# Substitutions in a minibinder against a carboxypeptidase regulatory-like domain

The target was a carboxypeptidase regulatory-like domain-containing protein from Erysipelotrichaceae.

Target sequence: MVDIATGYLRIEAYNTDQQPVNDAQVNIYHTDMKAENMIYQTTTGADGRTEDIALDAPDISLSMMQSNERPYEQYHVEVIKETFDIEETRNVQVFPENGSTLHVELQPSMQDYQRRNIRILEDHKMWLAQVNFNA

Starting binder: LPREGRYNILSQMARYYAKTGRTDEFRARFPDDAADVDEILAEVAALFARSSGDWGDQIESSYRHYQSVYDRLQ

Predicted structure:
Amino acid sequence: MVDIATGYLRIEAYNTDQQPVNDAQVNIYHTDMKAENMIYQTTTGADGRTEDIALDAPDISLSMMQSNERPYEQYHVEVIKETFDIEETRNVQVFPENGSTLHVELQPSMQDYQRRNIRILEDHKMWLAQVNFNA
Amino acid sequence: LPREGRYNILSQMARYYAKTGRTDEFRARFPDDAADVDEILAEVAALFARSSGDWGDQIESSYRHYQSVYDRLQ
């Protein structure tokens, strides 16, 4: 069993003019986007930033060796603000004892319609089966 | 630190240097690992060449993490 450690995630929300978006709702999910898997809820401040959010991550020992076990945990983040589309980002990586920032650009919504924009981050899996040193 | 662990740490850090166009700095930083560094940079270049995915800010975040791991193990 891999011990549970803690990593940190901050969300920074801005509009298409690169200005911070205040009071955006930020929801963080583990596994999938079902309500029972929401593990954290907060809002952005005047600078467009959340607090540093403490999240579970695997122990740092997995980062010190080659392993078939993922050395980070994955989360899904949605950012919601009136007059903007909902911005959903999947596969946000959180490493133990580390601070990550997710930058989210909010797109203005259509007059009477709020779309859900889904961004799926690359899972680069290079931590899996890597170089063979027995050659 | 076993070579396999060191290789993995350097491999993760190299992605940042490759993404930012600073591979000469990576080579200069790890002169005693030249053979491994050459292999790592080739692997990272191949990874980026075949990837069409959105990496977001995660390469920089991963770099800071593995930089911290590297520092811890000196």

All structures and binding effects described here were computed, and none were measured.

## Glu43 to Arg

The first trial changed binder Glu43, a helix 3 residue that grazed target Met126, to Arg. Predicted binding was essentially unchanged, and Glu43 stayed. The arginine only brushed target Ala129, although binder Ser52 gained hydrogen bonding to target Glu122. The side chain probably lay too far out for its charge to matter.

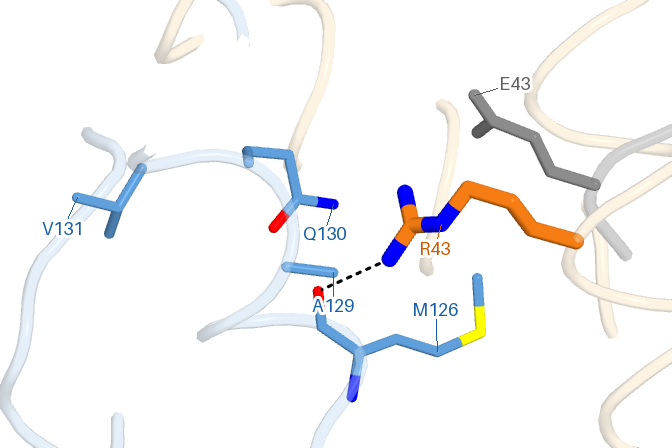
Glu43 to Arg near target Met126 and Ala129, with the old side chain gray, the new one orange and target residues blue. Only one of the repeated predictions is pictured each time, with dashes for its possible hydrogen bonds; a bond that most other predictions lack is treated as absent in the text.

## Val69 to Ser

Binder Val69, in helix 4, rested against target Ile60, Ser63 and Met64 and was changed to Ser. The modelled interaction became weaker, so valine was retained. Serine reached only Met64, and hydrogen bonds from binder Arg15 and Asp57 were lost elsewhere. A small polar group probably covered this largely hydrophobic patch poorly.

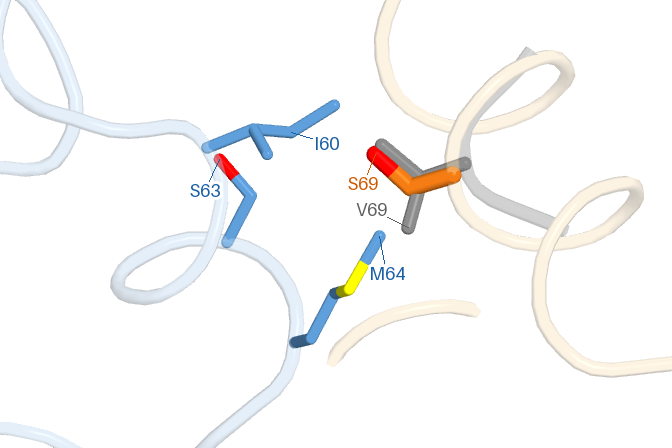
Val69 to Ser beside target Ile60, Ser63 and Met64.

## Gln12 to Glu

In helix 1, Glu replaced binder Gln12, which lay loosely against target His124, Met126, Trp127 and Gln130. The predicted effect was neutral, and the substitution was dropped. Glutamate formed a hydrogen bond to His124, perhaps gaining no more than it cost to displace water from its charge.

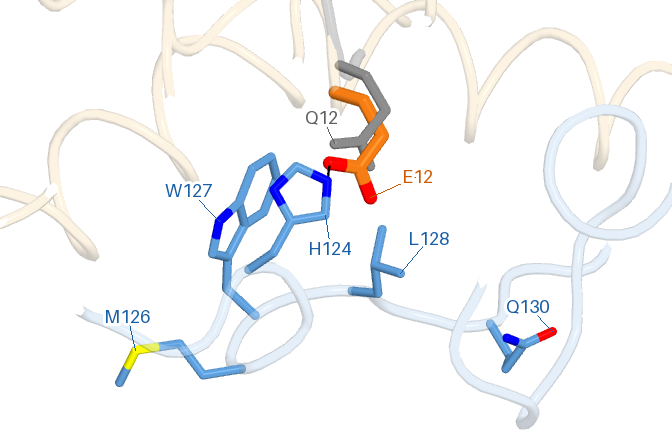
Gln12 to Glu with target His124, Met126 and Trp127.

## Arg15 to Phe

Binder Arg15, also in helix 1, hydrogen-bonded to target His124 and packed against it and Met126. With Phe in its place, the design was predicted to bind about equally well, and Arg15 remained. The ring kept the packing without the hydrogen bond, suggesting that this bond was dispensable, while binder Ser52 bonded to target Glu122.

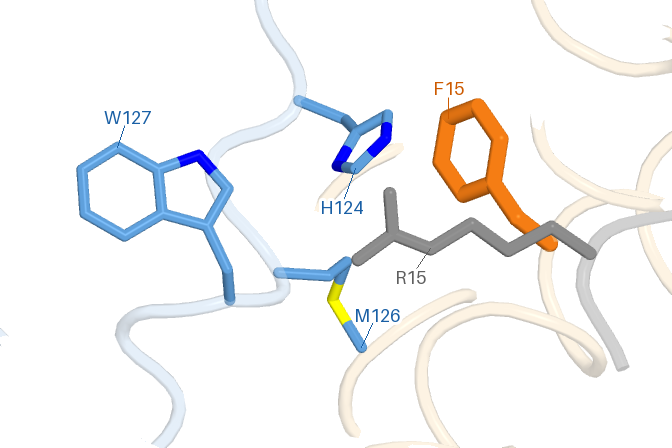
Arg15 to Phe beside target His124 and Met126.

## Leu73 to Val

Near the end of helix 4, binder Leu73 lay against target Met64 and was shortened to Val. The modelled interaction held steady, and leucine was left in place. Valine still reached Met64, so either aliphatic side chain seemed sufficient.

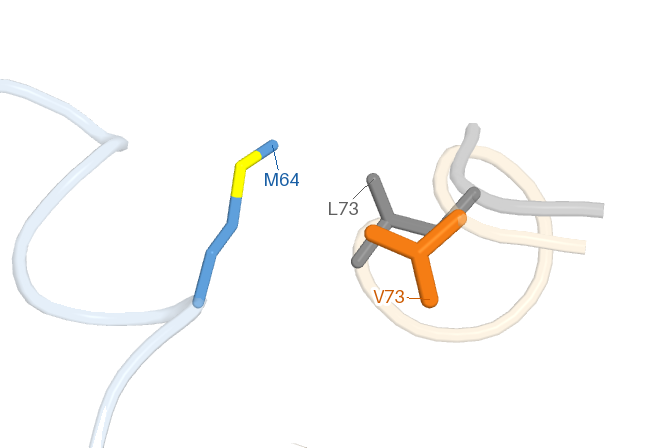
Leu73 to Val next to target Met64.

## Tyr66 to Trp

This trial put Trp in place of binder Tyr66, which contacted target Ser63 and Phe95 from helix 4. The result was a better predicted binder and became the best design so far. Tryptophan kept Ser63 and exchanged Phe95 for Pro71. Elsewhere, binder Arg72 gained packing on target Ile60, while binder Arg3 and Glu4 drew away from target Phe133 and Arg15 lost its bond to His124. The broader indole may have offered a good face to the proline ring, a common favorable pairing.

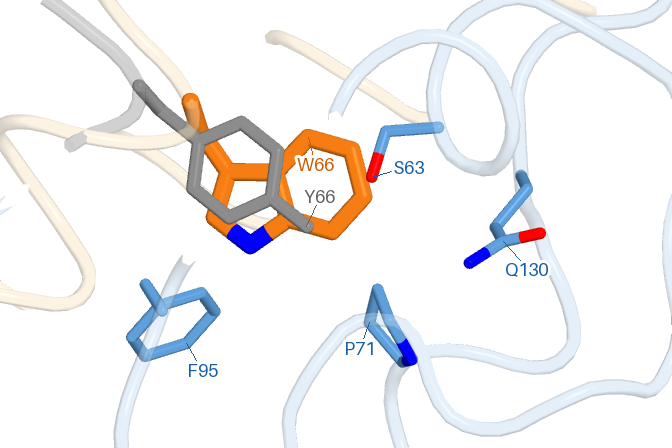
Tyr66 to Trp among target Ser63, Pro71 and Phe95.

## Gln58 to Asn

Binder Gln58, in helix 4, hydrogen-bonded to the backbone of target Gln93 and packed against Gln93 and Leu121. It was changed to Asn on the Trp66 design. The modelled interaction grew stronger, and Asn58 was carried forward. Asparagine preserved those contacts and also bonded to the backbone of target Asn91. Binder Asp57 and Ser61 gained packing on target Leu102 and Phe95, respectively, though Ser61 lost a backbone bond to target Asn98. The shorter amide probably matched the strand's backbone groups more closely.

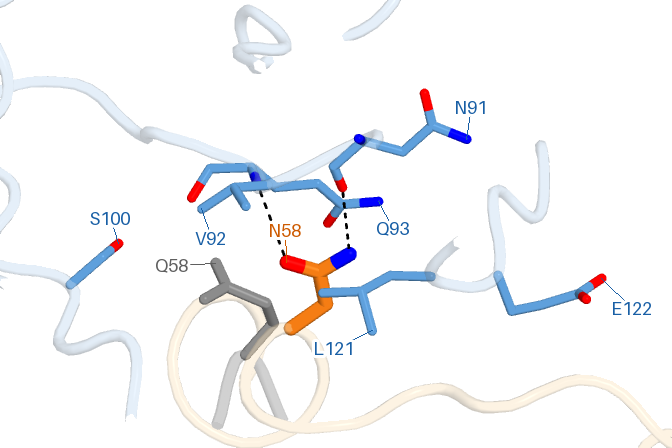
Gln58 to Asn with target Asn91, Gln93 and Leu121.

## Tyr7 to Phe

Binder Tyr7, in helix 1, had no persistent target contact at this stage and was changed to Phe. Predicted binding hardly moved, so tyrosine stayed. Phenylalanine likewise found no partner, and binder Asn8 lost its packing on target Ala129. The hydroxyl apparently contributed little.

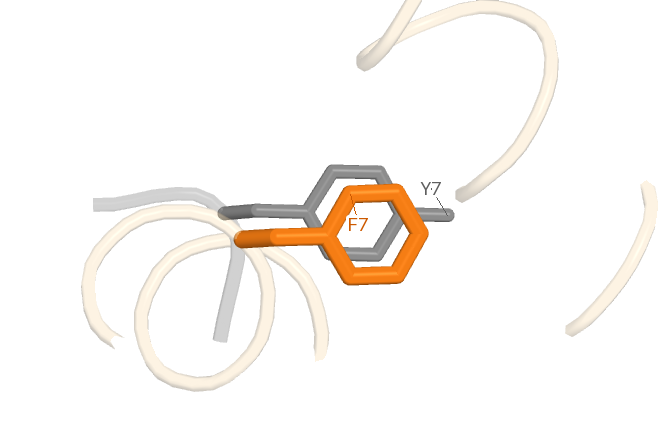
Tyr7 to Phe, with no target residue close enough to be drawn.

## Gly5 to Leu

Leu was introduced at binder Gly5, a helix 1 position in only glancing contact with target Val131 and Phe133. The predicted effect was positive, and the best design so far now carried Leu5, Asn58 and Trp66. Leucine packed against target Met64 and Met65. Binder Tyr7 also settled on target Val131 and binder Gln12 engaged target Trp127, while Asn8 lost its packing on Ala129. Burying leucine against the methionines probably helped, as may its greater helix propensity.

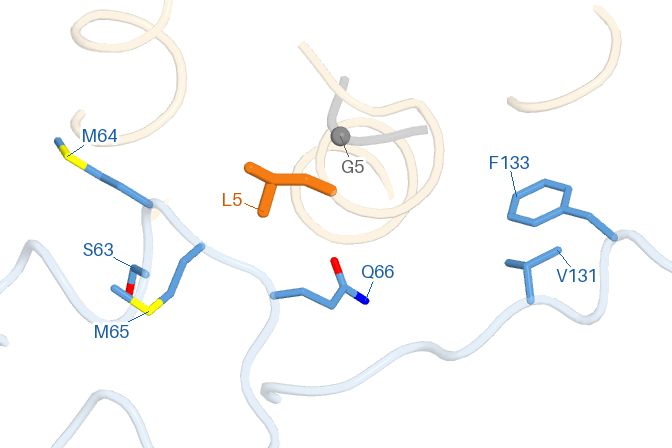
Gly5 to Leu with target Met64, Met65, Val131 and Phe133.

## Arg15 to Lys

Binder Arg15, which now packed against target Met126 and bonded to its backbone, was changed to Lys. The design was predicted to bind much as before and was not adopted. Lysine gave up Met126 and merely skimmed target Trp127. Together with the Phe result, this suggested that little depended on the arginine's contacts.

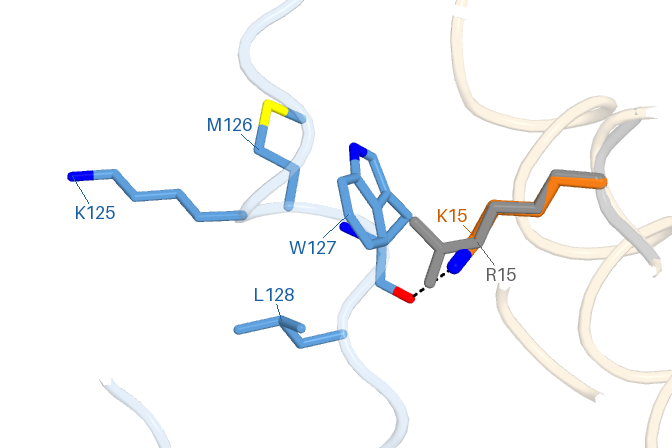
Arg15 to Lys near target Met126 and Trp127.

## Glu4 to Ser

At the start of helix 1, binder Glu4 lay against target Gln66 and Phe133 and was replaced by Ser. No clear predicted effect followed, and Glu4 was kept. Serine bonded to the Phe133 backbone, and binder Asn8 to target Gln66, possibly offsetting the lost packing.

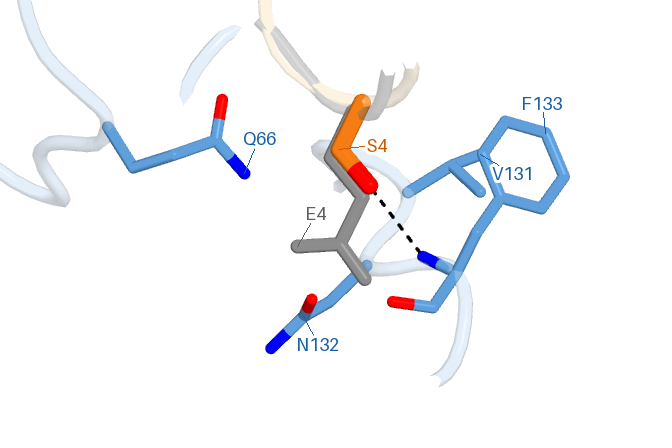
Glu4 to Ser beside target Gln66 and Phe133.

## Asn58 to Leu

Leu was next tried for binder Asn58, which bonded to the backbone of target Asn91 and Gln93 and packed against Gln93 and Leu121. This variant was predicted to bind worse, and asparagine remained. Leucine packed against target Val92, Gln93 and Leu121 but could not make the hydrogen bonds, and binder Ser61 lost contact with target Phe95. New contacts nearby, including a salt bridge from binder Asp57 to target Arg119, did not compensate. A nonpolar group probably left the backbone unsatisfied where both amides had supplied a partner.

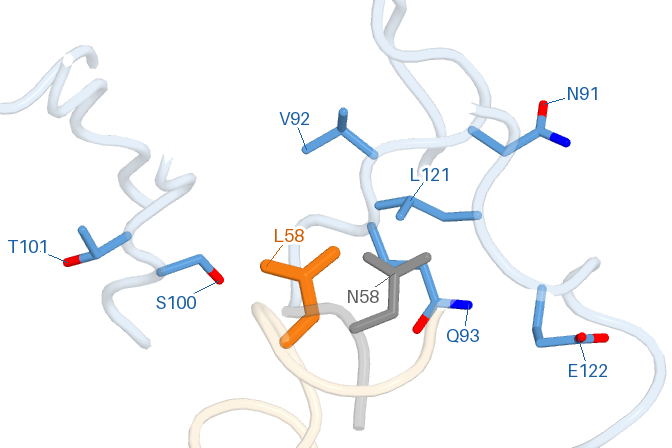
Asn58 to Leu among target Asn91, Val92, Gln93 and Leu121.

## Val69 to Gln

Binder Val69, now resting on target Ile60 and Ser63, was changed to Gln. The predicted effect was strongly negative, and valine was kept. Glutamine touched the same residues, but binder Arg72 and Leu73 lost their packing on target Ile60 and Met64, respectively, and binder Gln12 lost its bond to target Trp127. As with serine, polarity seemed ill suited here, and the added length may have pushed the helix end away.

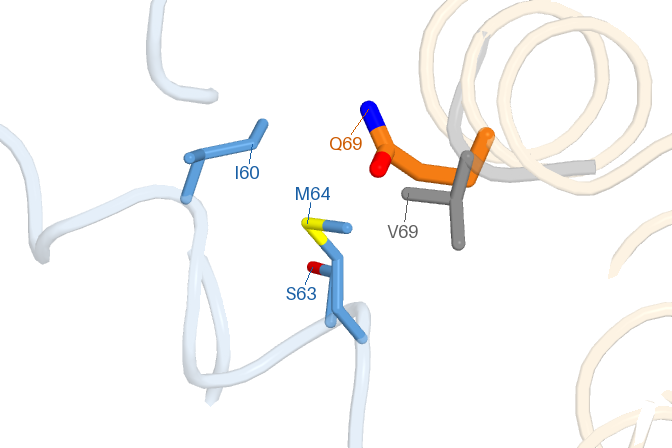
Val69 to Gln beside target Ile60, Ser63 and Met64.

## Gln12 to His

His replaced binder Gln12, which by now bonded to the backbone of target Met126 and Trp127 and packed against Trp127. The modelled interaction was about as strong as before, and Gln12 stayed. Histidine kept only the packing, so the hydrogen bonds appeared to add little.

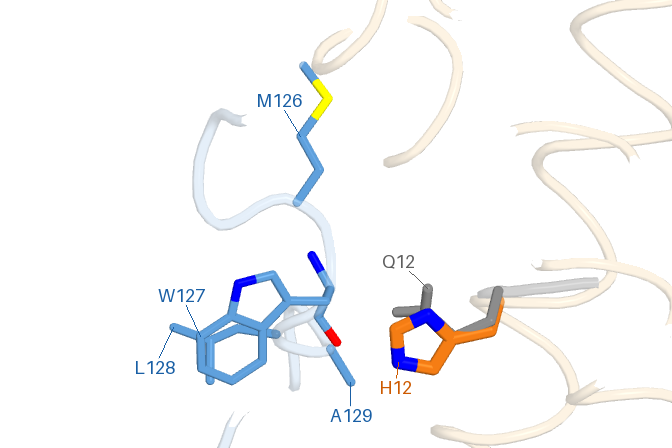
Gln12 to His with target Met126 and Trp127.

## Arg3 to Lys

Binder Arg3, in helix 1, only brushed target Phe133 and was changed to Lys. Predicted binding stayed level, and the substitution was set aside. Lysine made no lasting contact, and binder Tyr7 slipped off target Val131, suggesting that both contacts were marginal.

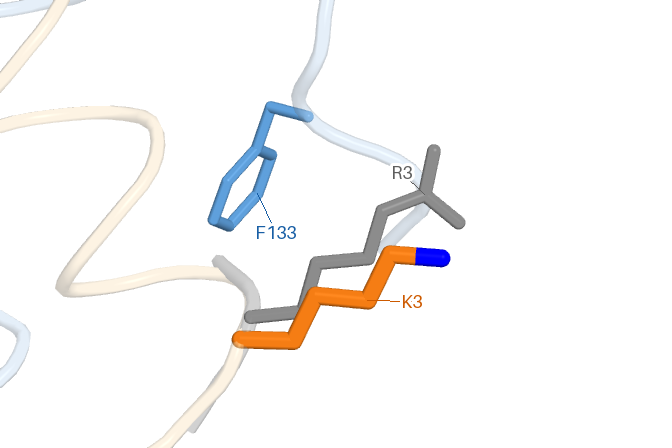
Arg3 to Lys near target Phe133.

## Glu4 to Thr

Binder Glu4, still against target Gln66 and Phe133, was changed to Thr. This was neither a better nor a poorer predicted binder, so glutamate remained. Threonine retained only Phe133, binder Leu47 gained contact with target His124, and binder Gln12 released target Trp127. As with serine, the charge at position 4 seemed unnecessary.

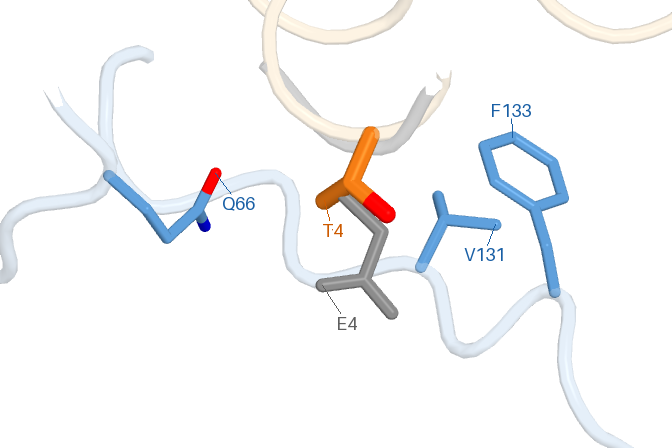
Glu4 to Thr beside target Gln66 and Phe133.

## The final design

The best design overall combined Tyr66 to Trp, Gln58 to Asn and Gly5 to Leu. It was predicted to bind far better than the starting sequence, with a confidently modelled interface.

Final binder: LPRELRYNILSQMARYYAKTGRTDEFRARFPDDAADVDEILAEVAALFARSSGDWGDNIESSYRHWQSVYDRLQ

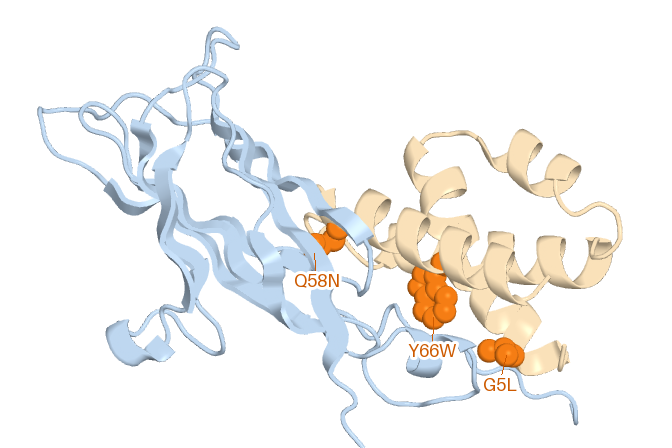
The final complex, with the target pale blue, the binder pale orange and the side chains that differ from the start as orange spheres.

## What the target wants from a binder

The predictions favored an interface carried mainly by helix 4: a short amide at binder position 58 for the backbone of target Asn91 and Gln93, a large aromatic at 66 against target Ser63 and Pro71, and a compact hydrophobic residue at 69 against target Ile60 and Ser63. In helix 1, they favored leucine over glycine at 5, facing target Met64 and Met65.

Binder Asp54, Trp55, Asp57, Ser61 and His65 also made modelled contacts, including a salt bridge from Asp54 to target Arg119, but were never varied, so their requirements remained unknown. Positions 3, 4, 7, 12, 15, 43 and 73 tolerated the substitutions tried without predicted gain. The predictions argued against replacing the amide at 58 with a nonpolar side chain and against polar residues at 69, especially the longer glutamine.